The target is an anti-anti-sigma factor from Pigmentiphaga litoralis, and the sequence shown may be one domain of it.

Target sequence: MTRAAGDAERIQIVGDLTLANAIDWVARLQHAMHRVNVLTVDLSGITCIDAAGIQVLAVARREATARGRSLIFDAHSPAVLEAFRLLGVDPQLQGAVFARVRRDAG

Starting binder, a 78-residue minibinder: SRRREELIERIEEAVEEDEESRDEFREYKERAERRLEGLSREEAEREAERLAEEYERRRPGSLGSWMFWLWLFVVYHL

Folding the sequences together gives this model.
């Protein structure tokens, strides 16, 4: 049985995923999520990521869960792996990501 | 802080350009400013998540809902 919406799409993020371009990626991922039933976000080209960038990915995860869509984060770059390890977040960003950004700096 | 303020302005501008999202986003922004004031960081975080969930439920998948998540993070986590 074939779904009425598009089947699948892969989007690669290349370069920075940070405060400076977070808005553009929110809009692009939101649009892609409405186009297809299965979305893979390739993280292999990310050279720098900060907490805002992680929130972009987290909102996509939250939306996919809420709407029953399939979302896969794939090919995590070294920058992404390090950021995820430091924040203690799941590679697929399930759970409450706001709490994970907390630092024990004060 | 200047980078943070610039992103806040850009988020608000992007939502204002989207006729479907602008009114709801403004309402939820005002709710957040009222309900999160004076809370501890942990309490504000939980309340912010609750507000974002309310917005998503009311407008599933909307640009405004996604932007509201980002806006909350920028305003209350930096």
């Amino acid at each position: 049985m074939t779904r009425a919406a598009g089947d699948a799409e892969r989007i690669q993020i290349v370069g920075d995923l940070t405060l400076a371009n977070a808005i553009d990626w929110v809009a692009r991922l939101q649009h892609a999520m409405h186009r297809v039933n299965v979305l893979t976000v390739d993280l292999s080209g990310i050279t720098c990521i900060d907490a805002a960038g992680i929130q972009v990915l987290a909102v996509a995860r939250r939306e996919a869960t809420a709407r029953g869509r399939s979302l896969i984060f794939d090919a995590h770059s070294p920058a992404v792996l390090e950021a995820f390890r430091l924040l203690g977040v799941d590679p697929q960003l399930q759970g409450a990501v706001f709490a994970r950004v907390r630092r024990d700096a004060g | 802080s200047r980078r943070r303020e610039e992103l806040i302005e850009r988020i608000e501008e992007a939502v204002e350009e989207d006729e479907e999202s602008r009114d709801e986003f403004r309402e939820y922004k005002e709710r957040a400013e009222r309900r999160l004031e004076g809370l501890s960081r942990e309490e504000a975080e939980r309340e912010a998540e609750r507000l974002a969930e309310e917005y998503e439920r009311r407008r599933p998948g909307s640009l405004g809902s996604w932007m509201f998540w980002l806006w909350l993070f920028v305003v209350y986590h930096l």

Every structure and every outcome below is computed, not measured: a structure prediction model scored each interface, and the effects on binding are read from that.

## Glutamate 53 to isoleucine, with serine 62 to threonine

Grafting glutamate 53 to isoleucine and serine 62 to threonine onto the starting design was predicted to improve its grip on the target. Residue 53, on the binder's third helix, lay against the target's Arg62 before and after. Residue 62, in the loop before the fourth helix, hardly met the target's Gln30 either way. Nearby, the binder's Glu56 gained a salt bridge with Arg62, which may have helped, but the contacts don't show which substitution mattered. Both were carried forward into the current lead.

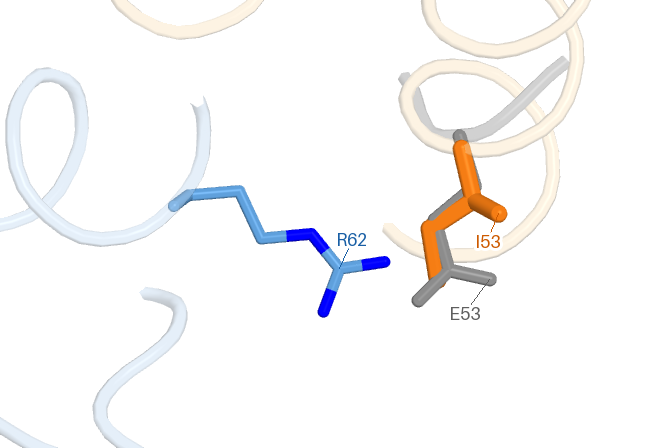
Glutamate 53 to isoleucine beside the target's Arg62, with the old side chain in gray, the new one in orange and the target in blue. The close-ups each come from a single predicted structure, whose polar contacts are dashed; the text follows the consensus of the predictions, so the two can differ.

## Alanine 48 to isoleucine, with leucine 63 to isoleucine

The predicted effect of alanine 48 to isoleucine and leucine 63 to isoleucine on binding, judged against the current lead, was a large reduction. On the third helix, residue 48 still touched the target's Phe98. On the fourth, Leu63 had rested on the target's Ala27 and Gln30, and isoleucine kept only Ala27. Isoleucine is branched close to the backbone, so it may fill this spot less well, but the pair was tried together and the blame can't be divided.

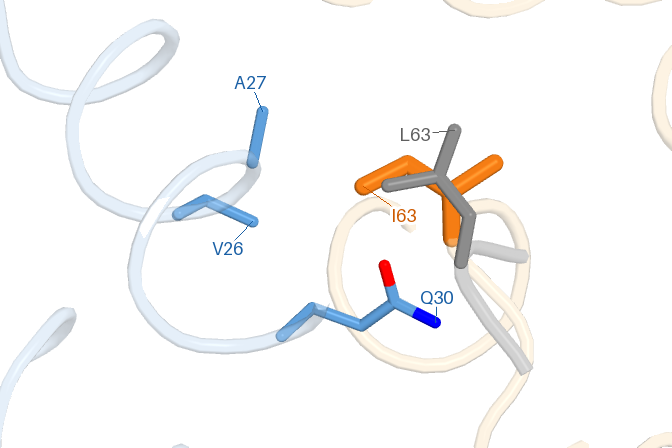
Leucine 63 to isoleucine, near the target's Val26, Ala27 and Gln30.

## Glutamate 45 to lysine

Tested with glutamate 45 changed to lysine, the binder was predicted to fall far short of the current lead. Glu45, on the third helix, had packed against the target's Phe98 and formed a salt bridge with its Arg100. Lysine made only marginal contact with Phe98, and the salt bridge was gone. The likely reason is charge: lysine and arginine are both positive, so an attraction was swapped for a repulsion.

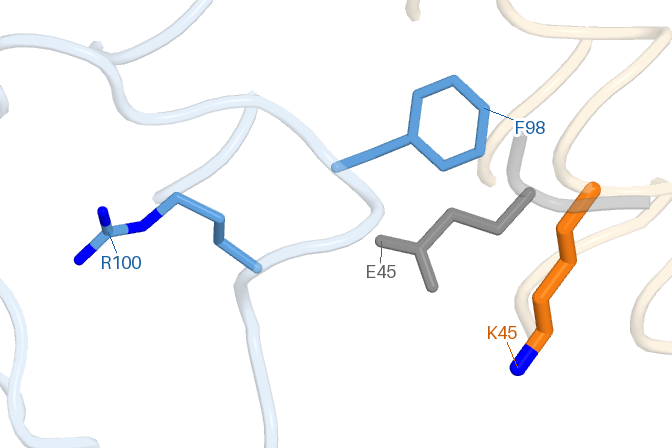
Glutamate 45 to lysine, near the target's Phe98 and Arg100.

## Leucine 7 to methionine, with leucine 63 to glutamine

The interface with the target after leucine 7 to methionine and leucine 63 to glutamine was predicted to be much less stable. Residue 7, on the first helix, kept its packing on the target's Leu19 and Ile23. Residue 63 changed more: glutamine lost Ala27 and only grazed Gln30. A polar side chain probably suits the nonpolar surface of Ala27 poorly, though the two substitutions were not separated.

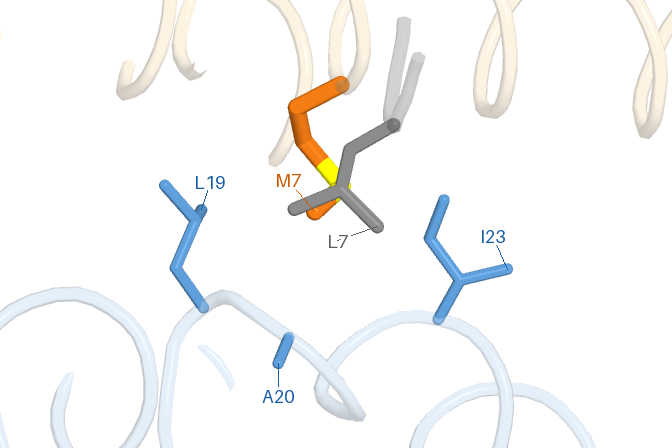
Leucine 7 to methionine, near the target's Leu19, Ala20 and Ile23.

## Tryptophan 69 to tyrosine

Grafting tryptophan 69 to tyrosine onto the current lead was predicted to loosen its grip on the target. Trp69, on the fourth helix, had covered the target's Val59, Arg62, Val97 and Phe98. Tyrosine held on to all of these except Val97. It is aromatic too, but smaller, and the lost coverage is a plausible cause. The binder's Ser65 also lost a hydrogen bond to the target's Glu63.

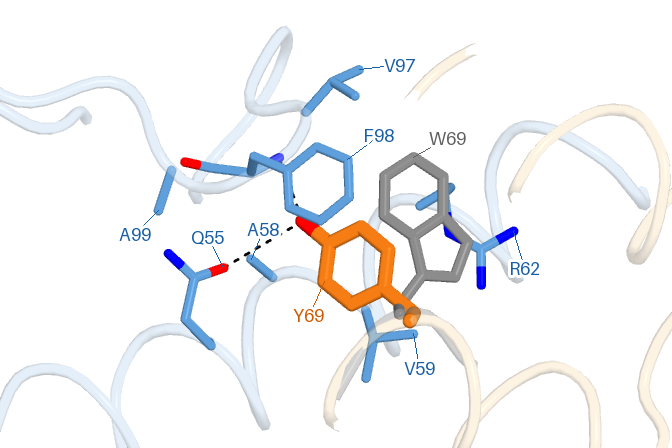
Tryptophan 69 to tyrosine, among target residues including Val59, Arg62, Val97 and Phe98.

## Glutamate 45 to valine, with leucine 70 to arginine

The predicted effect of glutamate 45 to valine and leucine 70 to arginine on binding, relative to the current lead, was a large reduction. Glu45 had its salt bridge with the target's Arg100, which valine, having no charge, can't form. Leu70, on the fourth helix, had packed on the target's Ala22 and Ile23, a nonpolar patch where a charged arginine is probably unwelcome. The model didn't settle on a reliable placement for this variant, so its new contacts are unknown, as is each substitution's share.

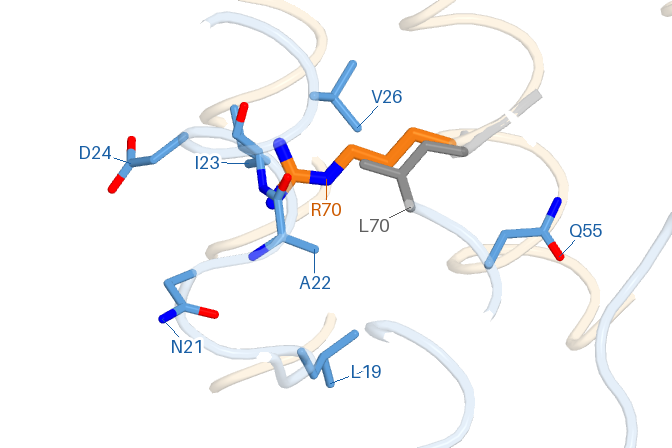
Leucine 70 to arginine, laid onto the earlier design's pose, near target residues including Ala22 and Ile23.

## Glutamate 56 to leucine, with phenylalanine 73 to leucine

Carrying glutamate 56 to leucine and phenylalanine 73 to leucine, the binder was predicted to do far worse than the current lead. Glu56, on the third helix, had bridged to the target's Arg62 while sitting near the like-charged Glu63. Phe73, on the fourth, had reached the target's Ala51, Ala52, Gln55, Phe98 and Ala99. Leucine is smaller and not aromatic, so it may leave that site underfilled. No dependable pose emerged, and the two changes can't be told apart.

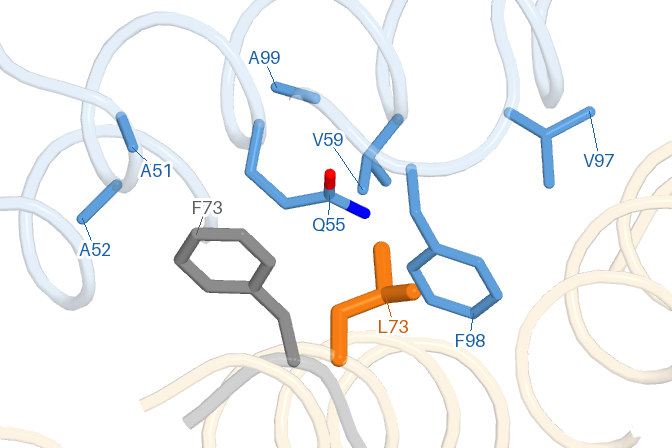
Phenylalanine 73 to leucine, laid onto the earlier design's pose, near target residues including Ala51, Ala52, Gln55 and Phe98.

## Leucine 7 to asparagine, with leucine 70 to phenylalanine

The interface with the target after leucine 7 to asparagine and leucine 70 to phenylalanine was predicted to be more stable. Asparagine 7 still lay on the target's Leu19 and Ile23. Phenylalanine 70 kept Ala22 and Ile23 and added Val26, Ala52 and Gln55. The larger aromatic ring probably accounts for the wider contact, though the pair was scored only together. Both substitutions joined the current lead.

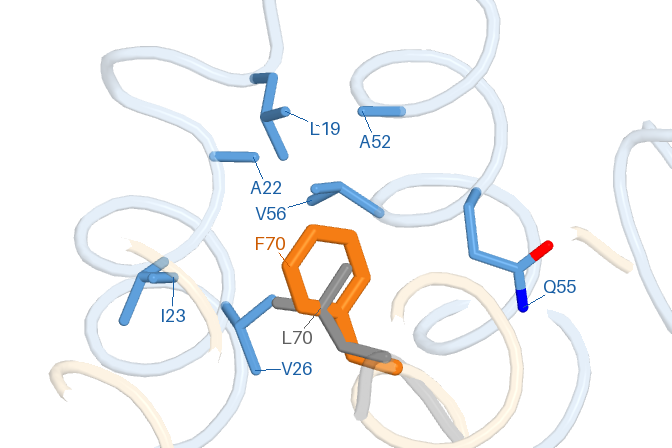
Leucine 70 to phenylalanine, near target residues including Ala22, Ile23, Val26, Ala52 and Gln55.

## Leucine 63 to tyrosine, with leucine 78 to valine

Grafting leucine 63 to tyrosine and leucine 78 to valine onto the current lead was predicted to loosen its grip on the target severely. Tyrosine 63 kept the target's Ala27 and even added Val26. Valine 78, at the binder's tail, lost the contact leucine had made with Phe98. Elsewhere, the binder's Arg10 lost a salt bridge with the target's Asp24. Tyrosine's extra bulk may have disturbed the fit, but the contacts don't settle it.

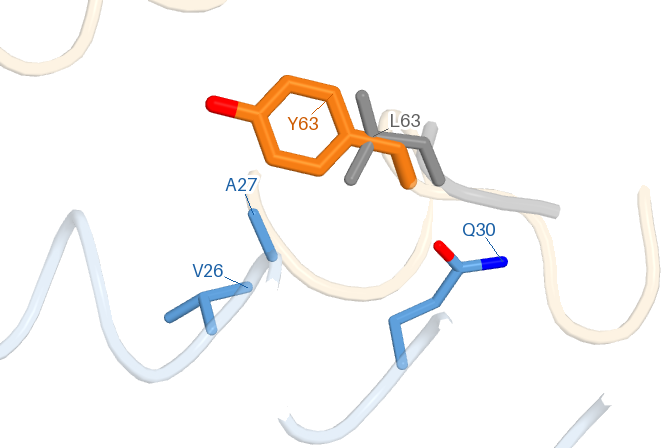
Leucine 63 to tyrosine, near the target's Val26, Ala27 and Gln30.

## Histidine 77 to phenylalanine

The predicted effect of histidine 77 to phenylalanine on binding, judged against the current lead, was an improvement. Near the end of the fourth helix, His77 had no lasting contact with the target. Phenylalanine packed on the target's Phe98, and the binder's Phe73 now touched Phe98 as well. A nonpolar aromatic ring is a natural partner for another, which probably explains the gain. This substitution was made alone, so the credit is its own, and it was carried forward.

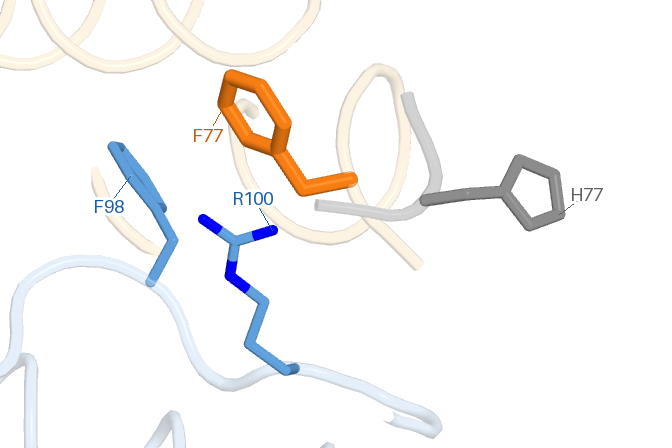
Histidine 77 to phenylalanine, near the target's Phe98 and Arg100.

## Glutamate 45 to aspartate, with tryptophan 69 to valine

Given glutamate 45 to aspartate and tryptophan 69 to valine, the binder was predicted to underperform the current lead. Aspartate keeps the negative charge but is shorter, and it made only faint contact with the target's Phe98 and Arg100, where glutamate had packed and formed a salt bridge. Valine 69 kept Val59 and Phe98 but lost Arg62, Glu63 and Val97. Both side chains shrank, which plausibly cost contact, in proportions that can't be known.

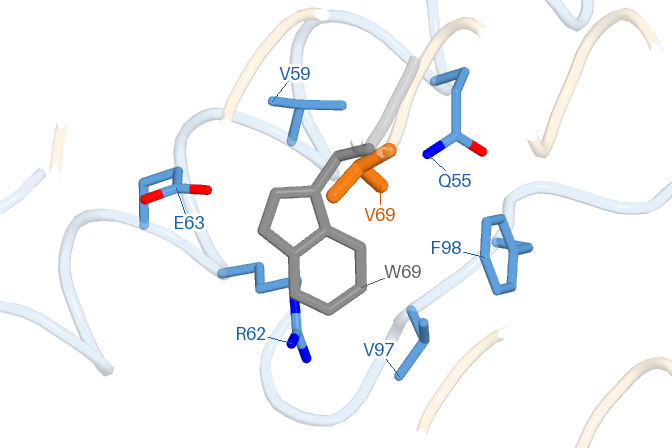
Tryptophan 69 to valine, near target residues including Val59, Arg62, Glu63, Val97 and Phe98.

## Leucine 63 to proline, with phenylalanine 73 to leucine

The interface with the target after leucine 63 to proline and phenylalanine 73 to leucine was predicted to be far less stable. Leu63 had packed on the target's Ala27, and Phe73 on Ala51, Ala52, Gln55, Phe98 and Ala99. Proline often disrupts helices, and residue 63 sits in one, so that is a reasonable suspicion. With no trustworthy pose, neither the new contacts nor the main culprit can be named.

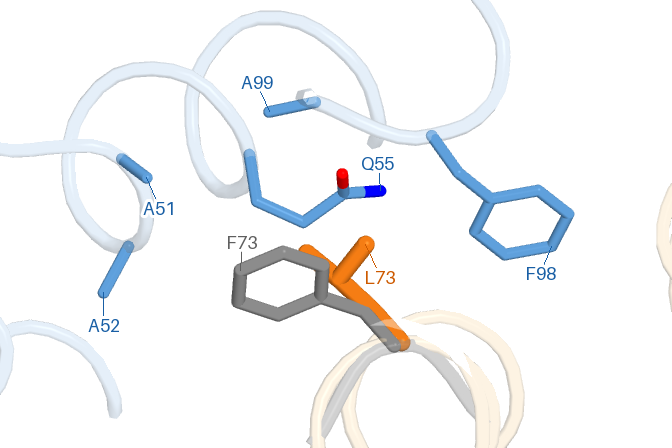
Phenylalanine 73 to leucine, laid onto the earlier design's pose, near the target's Ala51, Ala52, Gln55, Phe98 and Ala99.

## Phenylalanine 73 to histidine

Grafting phenylalanine 73 to histidine onto the current lead was predicted to loosen its grip on the target greatly. Histidine gained a hydrogen bond to the backbone of the target's Ala51 and still packed on Ala51, Gln55, Phe98 and Ala99, losing only Ala52. Yet this lone substitution was costly. Histidine is aromatic but more polar, and the likely lesson is that a largely nonpolar site penalizes it more than one hydrogen bond repays.

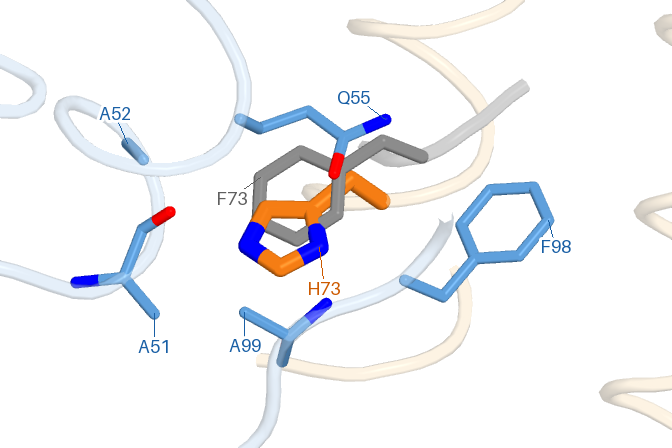
Phenylalanine 73 to histidine, near the target's Ala51, Ala52, Gln55, Phe98 and Ala99.

## Glutamate 49 to isoleucine, with phenylalanine 77 to isoleucine

The predicted effect of glutamate 49 to isoleucine and phenylalanine 77 to isoleucine on binding, against the current lead, was a large reduction. Glu49, on the third helix, had formed a salt bridge with the target's Arg62 and packed on Val97. Phe77 had packed on Phe98. Isoleucine offers neither a charge for Arg62 nor a ring for Phe98, a plausible double loss. The variant had no reliable pose, and the two effects remain entangled.

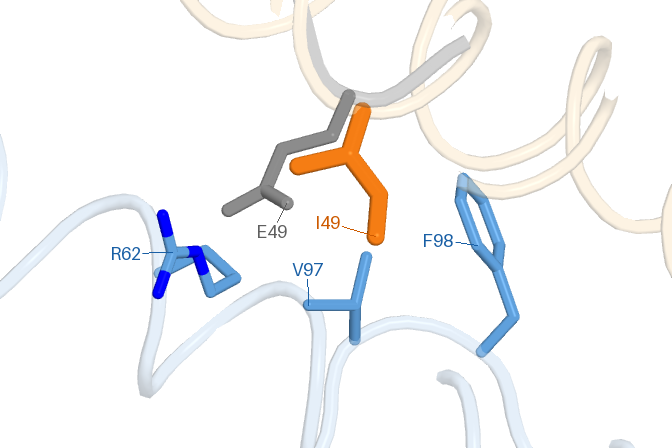
Glutamate 49 to isoleucine, laid onto the earlier design's pose, near the target's Arg62, Val97 and Phe98.

## Methionine 67 to isoleucine, with phenylalanine 77 to alanine

With methionine 67 to isoleucine and phenylalanine 77 to alanine in place, the binder was predicted to perform worse than the current lead. Met67, on the fourth helix, had touched the target's Ile23 and Val26, and isoleucine kept only Ile23. Alanine 77 still met Phe98, but with a much smaller side chain. Reduced nonpolar contact is the probable cause, shared in some unknown way.

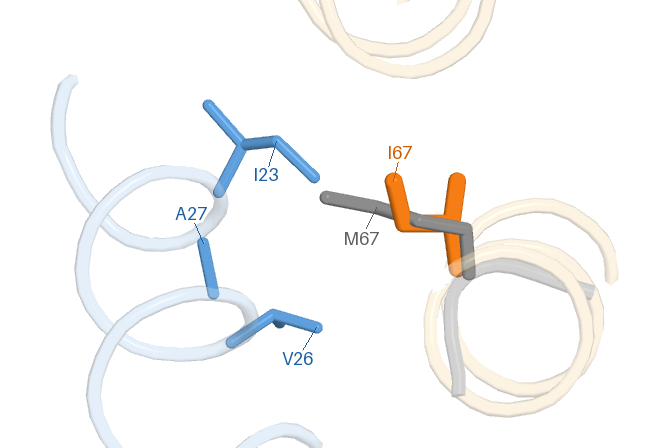
Methionine 67 to isoleucine, near the target's Ile23, Val26 and Ala27.

## Serine 65 to leucine, with phenylalanine 73 to leucine

The interface with the target after serine 65 to leucine and phenylalanine 73 to leucine was predicted to be far less stable. Ser65, early in the fourth helix, had a hydrogen bond to the target's Glu63, which leucine's nonpolar side chain can't make. Phe73 again gave up its ring at the site lined by Ala51, Ala52, Gln55, Phe98 and Ala99. Either loss could matter, and the pose was too uncertain to say more.

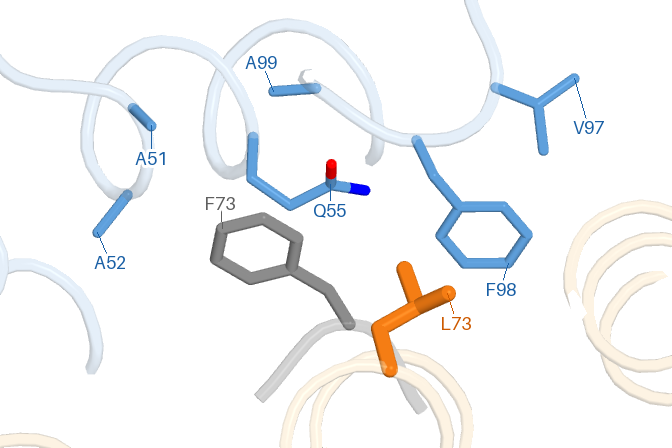
Phenylalanine 73 to leucine, laid onto the earlier design's pose, near target residues including Ala51, Ala52, Gln55, Phe98 and Ala99.

## Glutamate 56 to glutamine

Grafting glutamate 56 to glutamine onto the current lead was predicted to leave its grip on the target about the same. Glu56 had sat near the target's like-charged Glu63 while packing on Ala66. Glutamine, which is neutral, kept Ala66 and formed a hydrogen bond to Glu63. That looks like better chemistry, but the binder's Glu45 lost its packing on Phe98, which may have offset it. Glutamate stayed.

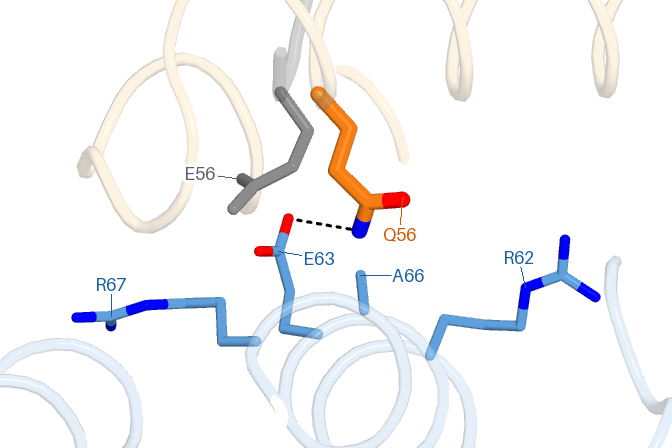
Glutamate 56 to glutamine, near the target's Arg62, Glu63, Ala66 and Arg67.

## The final design

The overall best was the lead set by histidine 77 to phenylalanine. It also carries asparagine 7, isoleucine 53, threonine 62 and phenylalanine 70, and it was predicted to bind far better than the start.

Final binder: SRRREENIERIEEAVEEDEESRDEFREYKERAERRLEGLSREEAEREAERLAIEYERRRPGTLGSWMFWFWLFVVYFL

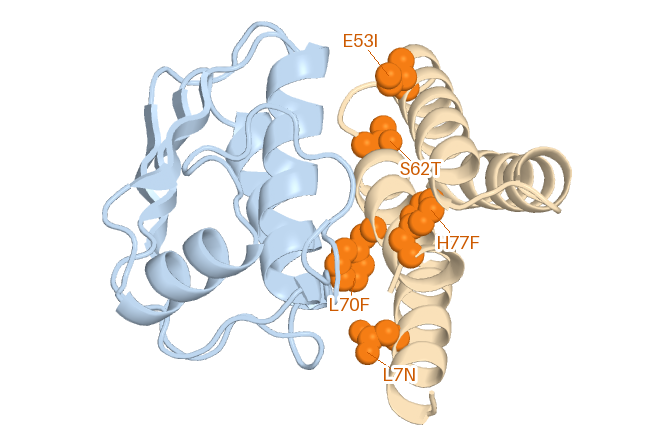
The whole final complex, with the target in pale blue, the binder in pale orange and the side chains that differ from the start as orange spheres.

## What this target wants from a binder

The predictions favor a fourth helix that presents large nonpolar side chains. Phenylalanine at 73 has the firmest support: histidine failed there alone, and leucine failed in three pairings. Phenylalanine at 77, against the target's Phe98, is backed by its solo gain over histidine, while isoleucine and alanine fared worse in pairs. Tryptophan at 69 beat tyrosine directly, and valine in a pair. Phenylalanine at 70 looks useful over Ala22, Ile23 and Val26, though it arrived with asparagine 7. Leucine at 63 outlasted isoleucine, glutamine, tyrosine and proline, always in pairs, so that preference is likely but not isolated. Trp66 has the broadest contacts of all and was never varied.

The third helix supplies charge. The predictions favor glutamate at 45, facing the target's Arg100. Lysine there was clearly harmful, and the shorter aspartate did worse alongside another change. Glutamate at 49, facing Arg62, is probably worth keeping too, on weaker evidence. Position 56 tolerates glutamate or glutamine.

The things to avoid are positive charge near Arg100, polar or undersized side chains at the Phe73 site, and, more tentatively, arginine at 70 against the nonpolar patch.